Engineer: The target is the bacterial XisI protein: MDKITEYKTIVSALVTEIAEMTPADEQAETQLIIDNERGHYLLFSVGWQQNRREYLPFVHIDIQPNGRVYIQHDGTDLKIALLLVEKGIPKQDIVLAFQAPHRRHLIGEFAVA

The starting antibody Fv, with heavy (HC) and light (LC) chains each numbered sequentially, is: VH: QVQLQESGPGLVKPSETLSLTCTVSGFSVSSYSHHWVRQAPGKGLEWLGVINRNGKTKYNTPFTSRLTISVDTSKNQFSLKLSSVTAADTAVYYCARDDGFVIDHWGQGTLVTVSS VL: EIVLTQSPDFQSVTPKEKVTITCRASQSIISTVHWYQQKPDQSPKLLIKHTSELESGIPSRFSGSGSGTDFTLTINSLEAEDAATYYCQQRKLSIVTFGQGTKLEIK

The predicted pose of the binder on its target:
């Protein structure tokens, strides 16, 4: 299994587990969106709370063709990055993309691009 | 009103299977993840395992070969089975609800004694 | 595996005292902890969530703080009904870990 395919398997399993632990809401759905071909992994809360639109991405991970895993949004703090490291993705292959590129050097061991 | 209530035999013989049921009310059992936690007399809380909304389970490592957690949506219940019990399994057993972040509601607990 | 170590295991306290309980995680990961209160012969009750957020209905004399591997629960002016065992708890997705507990007794 090549590196990108391995990372897709790890990320897909992680976002699926996060979806499974999220409580059900009768008025809003947790949508798990997986595009393995293009390497996009998202969790959304989508629906209506009475007259208020609920449309909230709370997890977004991309796996780029360069073989790096970009955490675009982590509504669960930095636990996703550390969980990916524990599952075998080295820190140098993980980009904390929710930080501006010039600030990524301040975070230490993670990749900057 | 959110409630969880444990039920089952209070006495179990060594080597047999401990079986408990948690009946929930005020919410659907299928809308939340649920935990079992136990507390031996005079001891601390020991996490046993969890069942997620889709029926998938995770167990604390010492229990992986002996523990089964299951859900019965039609009865609004989830259950615990712990096989091959010994006196060390004597404890108060709690069921609990998980809101995705914290354990927000606990049952009252039921004492299970393992004795010949 | 993450271990939560509380300190002290036991403390005899006087009403009106300020009490501090610590919880240390064995691994250097960024995490939050939750605190539970268990009175004698009762089930645990959620006290503080996400390190510092008081659960609804919890008196303001309780507070939580901390980061990294070190977390604290503080009771600013202890009342008699605060005699209980306190547990810290952290989670890694669905997996939960409790500290060993800190028992507070009134002198």
């Amino acid at each position: 299994m090549d590196k990108i395919t391995e990372y897709k398997t790890i990320v897909s399993a992680l976002v699926t587990e996060i979806a499974e632990m999220t409580p059900a809401d009768e008025q809003a759905e947790t949508q798990l969106i997986i595009d393995n071909e293009r390497g996009h992994y998202l969790l959304f809360s989508v629906g209506w709370q009475q007259n208020r639109r609920e449309y909230l991405p709370f997890v977004h991970i991309d796996i780029q063709p360069n073989g790096r895993v970009y955490i675009q949004h982590d509504g669960t703090d930095l636990k996703i990055a550390l969980l990916l490291v524990e599952k075998g993705i080295p820190k140098q292959d993980i980009v904390l993309a929710f930080q501006a590129p010039h600030r990524r050097h301040l975070i230490g061991e993670f990749a900057v691009a | 009103q959110v409630q969880l209530q444990e039920s089952g035999p209070g006495l179990v013989k060594p080597s047999e299977t401990l079986s408990l049921t948690c009946t929930v009310s005020g919410f659907s059992v299928s809308s939340y993840s649920h935990h079992w936690v136990r507390q031996a007399p005079g001891k601390g809380l020991e996490w046993l395992g969890v069942i997620n909304r889709n029926g998938k389970t995770k167990y604390n490592t010492p229990f992986t070969s002996r523990l089964t957690i299951s859900v019965d949506t039609s009865k609004n219940q989830f259950s615990l089975k712990l096989s091959s019990v010994t006196a060390a399994d004597t404890a108060v057993y709690y069921c609990a609800r998980d809101d995705g972040f914290v354990i927000d509601h606990w049952g009252q607990g039921t004492l299970v004694t393992v004795s010949s | 595996e993450i271990v939560l170590t509380q300190s002290p295991d036991f403390q005899s306290v006087t009403p009106k005292e300020k009490v501090t309980i610590t919880c240390r995680a064995s691994q250097s990961i960024i995490s939050t902890v939750h605190w539970y209160q268990q009175k004698p012969d009762q089930s645990p009750k959620l006290l503080i969530k996400h390190t510092s957020e008081l659960e609804s209905g919890i008196p303001s004399r309780f507070s939580g703080s901390g980061s990294g591997t070190d977390f604290t629960l503080t009771i600013n002016s202890l009342e008699a009904e605060d005699a209980a065992t306190y547990y810290c708890q952290q989670r890694k997705l669905s997996i939960v870990t409790f500290g060993q507990g800190t028992k507070l007794e009134i002198k």

Analyst: All structures and binding effects here are computed estimates, untested by experiment.

Engineer: Characterise the effect of tyrosine in place of HC Arg53, in CDR-H2.

Analyst: Unfavourable: predicted binding suffers. The arginine hydrogen-bonds to the backbone of target Ala19 and Thr22 and rests against Pro23 and Ala24. The tyrosine design has no reliable pose, perhaps because a rigid ring cannot reproduce those bonds. The start remains the incumbent, our best design so far.

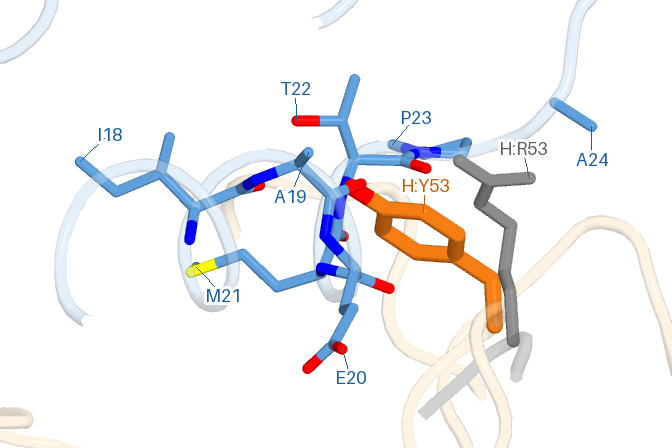
Tyrosine in place of HC Arg53 is overlaid on the earlier pose, with the old side chain gray, the new orange and target Ile18 through Ala24 blue. Dashes in these pictures mark polar contacts in a single prediction; the description keeps to bonds found in a majority of the models.

Engineer: Does tyrosine in place of LC Leu93, in CDR-L3, leave binding unchanged?

Analyst: No, predicted binding goes down. Leucine sits against target Leu14, Glu17, Met21 and Leu83, a largely nonpolar helical patch. Tyrosine may be too bulky there, though its placement is uncertain.

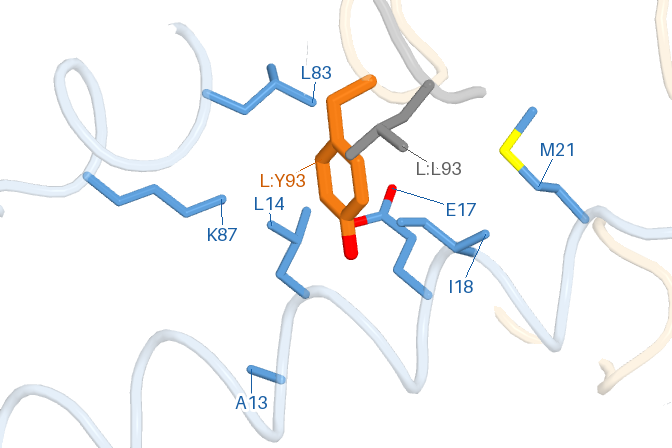
Tyrosine in place of LC Leu93 is overlaid on the earlier pose near target Leu14, Met21 and Leu83.

Engineer: Is leucine in place of HC Asn52, with serine in place of LC Thr32, likely to hurt?

Analyst: No, the pair is predicted to help, and this becomes the incumbent. Leucine in CDR-H2 lies against target Glu20, as asparagine does. Serine in CDR-L1 grazes target Asp77, whereas threonine has no stable contact. LC Ser94 gains hydrogen bonds to target Glu17, and HC Asn54 now bonds to target Glu20 through backbone. Neither mutation can take sole credit.

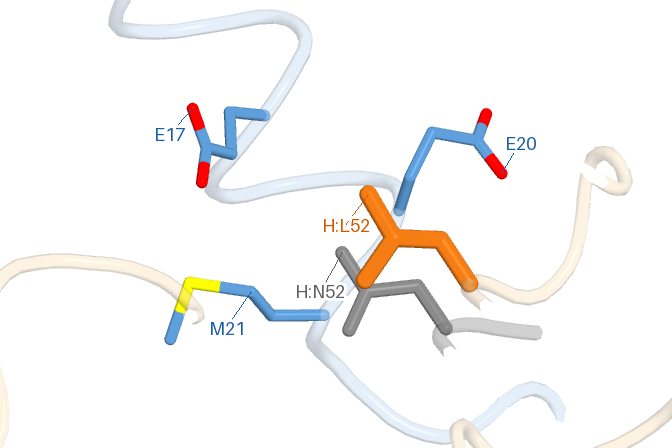
Leucine in place of HC Asn52 appears with target Glu17, Glu20 and Met21.

Engineer: What is the effect of lysine in place of HC Ser33, in CDR-H1?

Analyst: Very unfavourable: modelled binding suffers greatly. Serine only brushes target Glu20 and Met21. No dependable pose emerges with lysine, which suggests too little room for a long, charged side chain, despite the nearby glutamate.

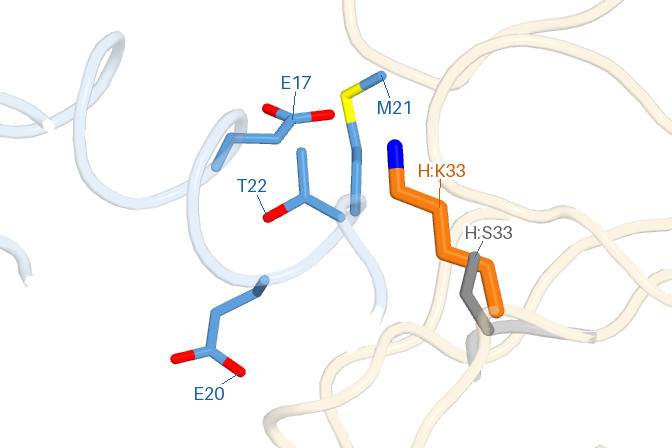
Lysine in place of HC Ser33 is overlaid on the earlier pose near target Glu20 and Met21.

Engineer: Do serine in place of HC Phe101 and tyrosine in place of LC Ile29 leave binding unchanged?

Analyst: No, predicted binding falls sharply. The CDR-H3 phenylalanine leans on target Asp77, and the CDR-L1 isoleucine on target Leu82 and Glu86. The new design cannot be placed reliably. Lost packing surface at one site or crowding at the other could be responsible.

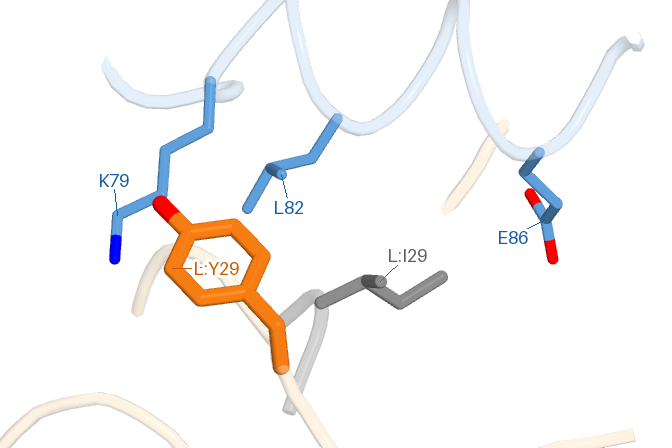
Tyrosine in place of LC Ile29 is overlaid on the earlier pose near target Lys79, Leu82 and Glu86.

Engineer: Would valine in place of HC Ser31 and lysine in place of HC Leu52 hurt the interaction?

Analyst: Yes, they are expected to hurt it badly. The serine hydrogen-bonds to the backbone of target Ala24, and the leucine meets target Glu20. Valine lacks a hydroxyl and lysine brings charge to a packing site, but without a trustworthy pose either explanation is tentative.

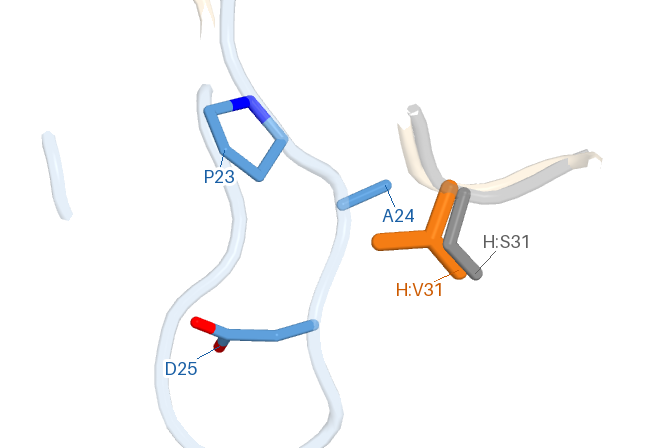
Valine in place of HC Ser31 is overlaid on the earlier pose near target Pro23, Ala24 and Asp25.

Engineer: Characterise the effect of tyrosine in place of HC Lys58, in CDR-H2.

Analyst: Favourable: predicted binding improves, making this the incumbent. A salt bridge to target Glu17 gives way to a hydrogen bond plus packing, so a ring with a hydroxyl seems to suit this glutamate better than an opposite charge. Target Met21 gains contacts with HC Ser33 and HC Leu52 while losing LC Leu93 and LC Ser94, and LC His50 settles against target Asp77.

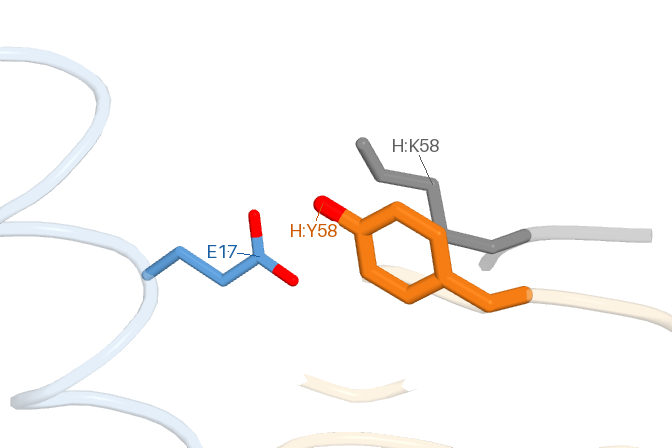
Tyrosine in place of HC Lys58 appears with target Glu17.

Engineer: Is binding unchanged with isoleucine in place of HC Leu52 and serine in place of LC His50?

Analyst: No, computed binding drops steeply. Leucine covers target Glu20 and Met21, while the CDR-L2 histidine touches and hydrogen-bonds to target Asp77. The new pose is unresolved. Isoleucine's branching near the backbone may fit poorly, or serine may be too short.

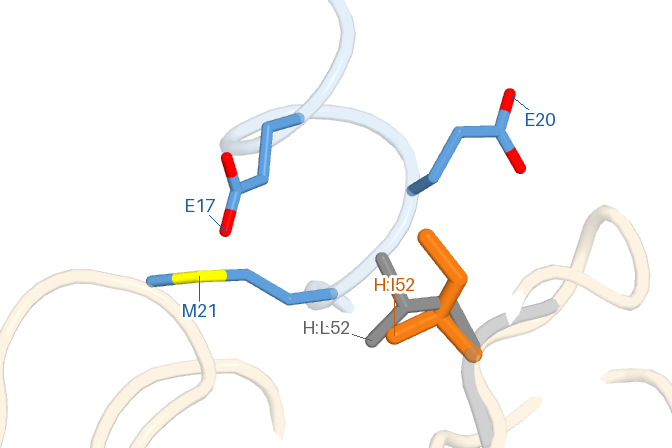
Isoleucine in place of HC Leu52 is overlaid on the earlier pose near target Glu17, Glu20 and Met21.

Engineer: Are alanine in place of HC Ser33 and tyrosine in place of LC Arg91 likely to hurt?

Analyst: No, they are predicted to help greatly, and both join the incumbent. Serine's hydrogen bond to the backbone of target Met21 goes, as does the CDR-L3 arginine's faint contact with target Met21 and Leu78. Both new residues pack against that methionine. HC Phe101 shifts from target Asp77 to Ile18, Met21 and Leu78, while LC Lys92 leaves target Leu83. Together, the mutations probably give the methionine a better nonpolar enclosure.

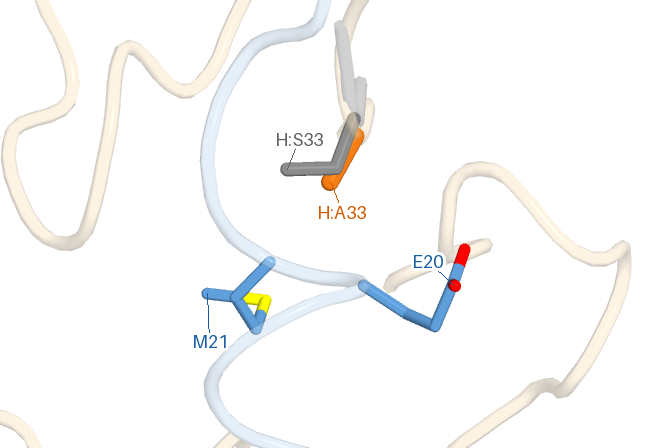
Alanine in place of HC Ser33 appears with target Glu20 and Met21.

Engineer: Characterise leucine in place of HC Asp98 together with glutamate in place of LC Ser31.

Analyst: Strongly unfavourable: predicted binding suffers heavily. Leucine in CDR-H3 makes fuller contact with target Met21 than aspartate does, but HC Ala33 loses that contact. Glutamate stays against target Lys79 yet lacks serine's bond to the backbone of target Asp77, whose charge may repel it. Backbone hydrogen bonds to target Glu20 and Lys79 also disappear.

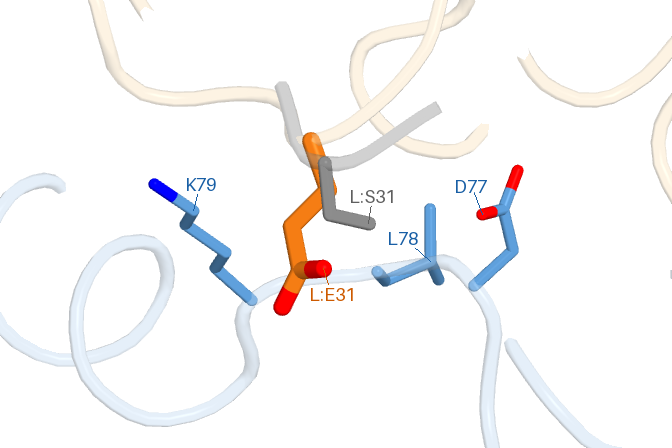
Glutamate in place of LC Ser31 appears with target Asp77, Leu78 and Lys79.

Engineer: Do isoleucine in place of HC Arg53 and alanine in place of HC Asn54 leave binding unchanged?

Analyst: No, modelled binding goes far down. In the incumbent, both residues hydrogen-bond to target Glu20, and arginine adds a salt bridge there alongside its bonds to target Ala19 and Thr22. No convincing pose remains, plausibly because nonpolar replacements cannot sustain this polar network.

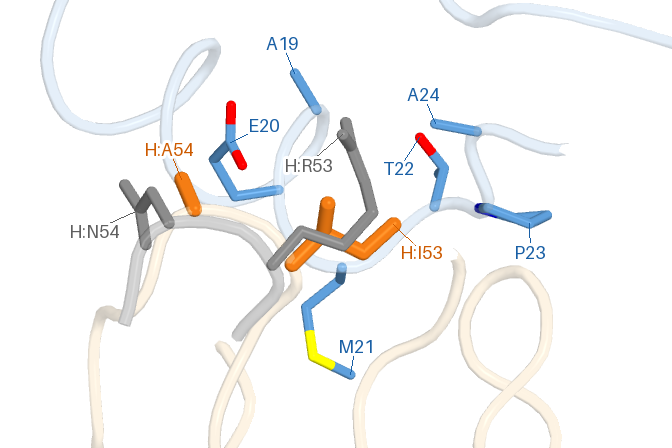
Isoleucine and alanine in place of HC Arg53 and HC Asn54 are overlaid on the earlier pose near target Ala19 through Ala24.

Engineer: Would asparagine in place of HC Asp98 and glutamine in place of LC Tyr91 hurt?

Analyst: Yes, they are expected to weaken binding. Asparagine turns a marginal contact into a hydrogen bond to the backbone of target Met21. Glutamine, however, only skims target Met21 and Leu78, and LC Ser94 loses the methionine too. The lost packing may outweigh the new bond.

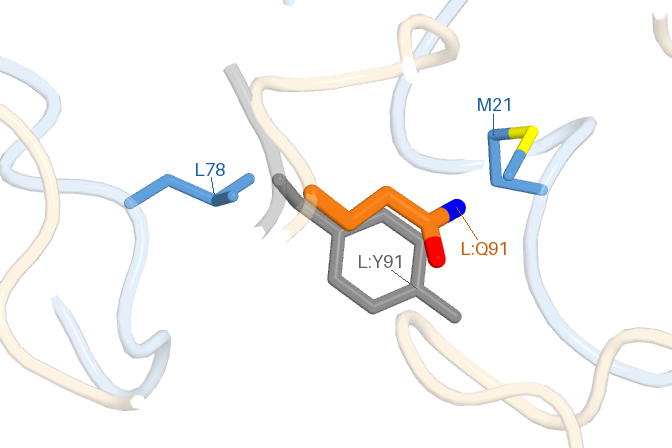
Glutamine in place of LC Tyr91 appears with target Met21 and Leu78.

Engineer: What is the effect of aspartate in place of LC Tyr91?

Analyst: Very unfavourable: predicted binding suffers severely. The ring against target Met21 is gone, and the complex has no clear arrangement. A short, charged side chain is costly to bury and probably a poor partner for methionine.

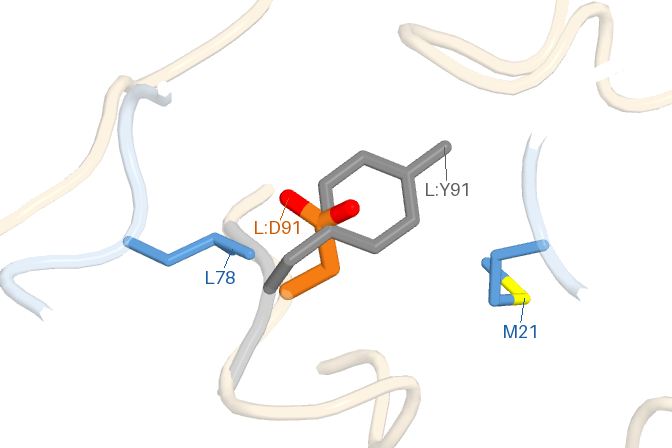
Aspartate in place of LC Tyr91 is overlaid on the earlier pose near target Met21 and Leu78.

Engineer: Is binding unchanged with isoleucine in place of HC Leu52 and glycine in place of LC Tyr91?

Analyst: No, predicted binding plunges. Leucine spans target Glu17, Glu20 and Met21, and tyrosine also meets Met21. The new contacts are uncertain, though glycine may leave a cavity. Both designs with this isoleucine fare badly, but neither isolates it.

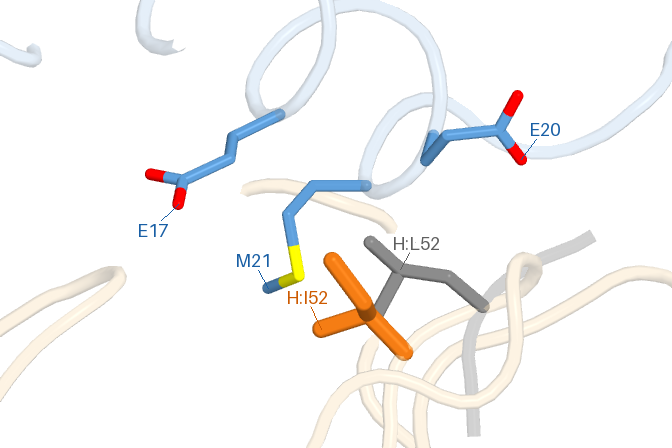
Isoleucine in place of HC Leu52 appears with target Glu17, Glu20 and Met21.

Engineer: Is leucine in place of HC Phe101 likely to hurt?

Analyst: Yes, the predicted harm is large. Leucine keeps target Met21 and Leu78 but misses Ile18, and LC Ser94 loses target Met21. Being nonpolar is apparently not enough without the ring's reach and shape.

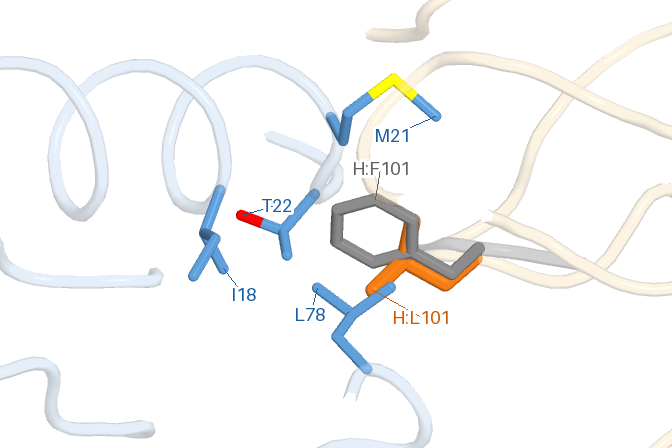
Leucine in place of HC Phe101 appears with target Ile18, Met21 and Leu78.

Engineer: Characterise histidine in place of HC Arg53 together with asparagine in place of LC Lys92.

Analyst: Unfavourable: computed binding suffers. Histidine keeps hydrogen bonds to the target backbone but gives up the salt bridge to target Glu20 and the packing against Pro23 and Ala24. Asparagine in CDR-L3 trades a salt bridge with target Glu86 for a hydrogen bond. Either lost charge could matter on this acidic surface.

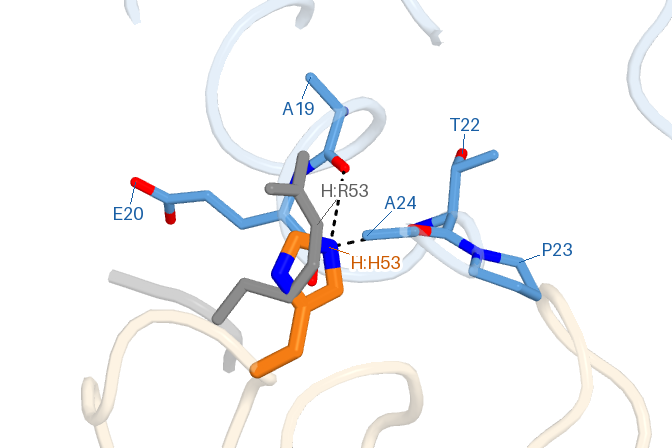
Histidine in place of HC Arg53 appears with target Ala19, Glu20, Thr22, Pro23 and Ala24.

Engineer: Does threonine in place of HC Asp99, in CDR-H3, leave binding unchanged?

Analyst: Yes, predicted binding is essentially unchanged. Either residue hardly reaches target Pro23. HC Gly100 gains a backbone hydrogen bond with target Met21, while LC Ile30 loses one to target Lys79. The incumbent stays.

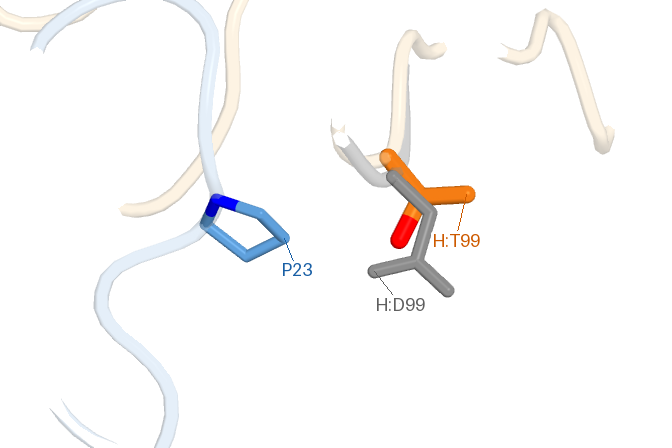
Threonine in place of HC Asp99 appears with target Pro23.

Engineer: Would asparagine in place of HC Asp99 hurt the interaction?

Analyst: No, it is expected to stay about the same, and the incumbent stands. Contact with target Pro23 remains marginal, which may explain the tolerance. LC Ser28 and LC Ile30 lose backbone hydrogen bonds to target Lys79, and the contacts do not explain why that costs so little.

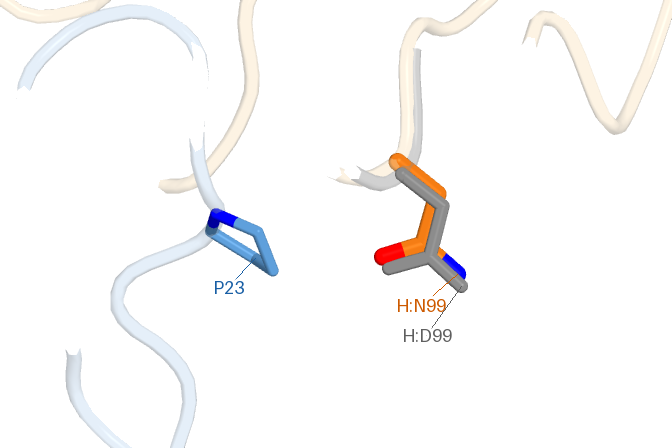
Asparagine in place of HC Asp99 appears with target Pro23.

Engineer: Which design is best overall?

Analyst: The incumbent carrying HC Ala33, HC Leu52, HC Tyr58, LC Ser32 and LC Tyr91. Its interface is confidently modelled, and its predicted binding far exceeds the start's. Its sequence is: VH: QVQLQESGPGLVKPSETLSLTCTVSGFSVSSYAHHWVRQAPGKGLEWLGVILRNGKTYYNTPFTSRLTISVDTSKNQFSLKLSSVTAADTAVYYCARDDGFVIDHWGQGTLVTVSS VL: EIVLTQSPDFQSVTPKEKVTITCRASQSIISSVHWYQQKPDQSPKLLIKHTSELESGIPSRFSGSGSGTDFTLTINSLEAEDAATYYCQQYKLSIVTFGQGTKLEIK

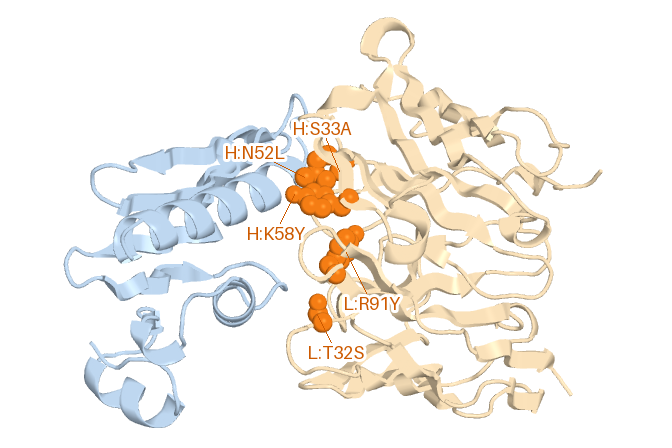
The whole final complex shows the target in pale blue and the binder in pale orange, with side chains that differ from the start as orange spheres.

Engineer: What does this target want from a binder?

Analyst: The predictions favour a close nonpolar fit around target Met21, with aromatic rings at HC Phe101 and LC Tyr91, a small residue at HC Ala33, and HC Leu52 alongside. Aliphatic LC Leu93 and LC Ile29 cover the neighbouring target leucines.

Around that core, they favour polar partners: HC Arg53 for target Glu20 and the nearby backbone, HC Tyr58 for target Glu17, and LC Lys92 for target Glu86. LC Ser31, LC Ser32 and LC His50 hydrogen-bond to target Asp77. Several of these preferences rest only on paired mutations.

HC Asp99 tolerates small, neutral polar replacements. The predictions argue against crowding HC Ala33 or LC Leu93, shrinking either core ring, putting charge in place of LC Tyr91, or giving up HC Arg53.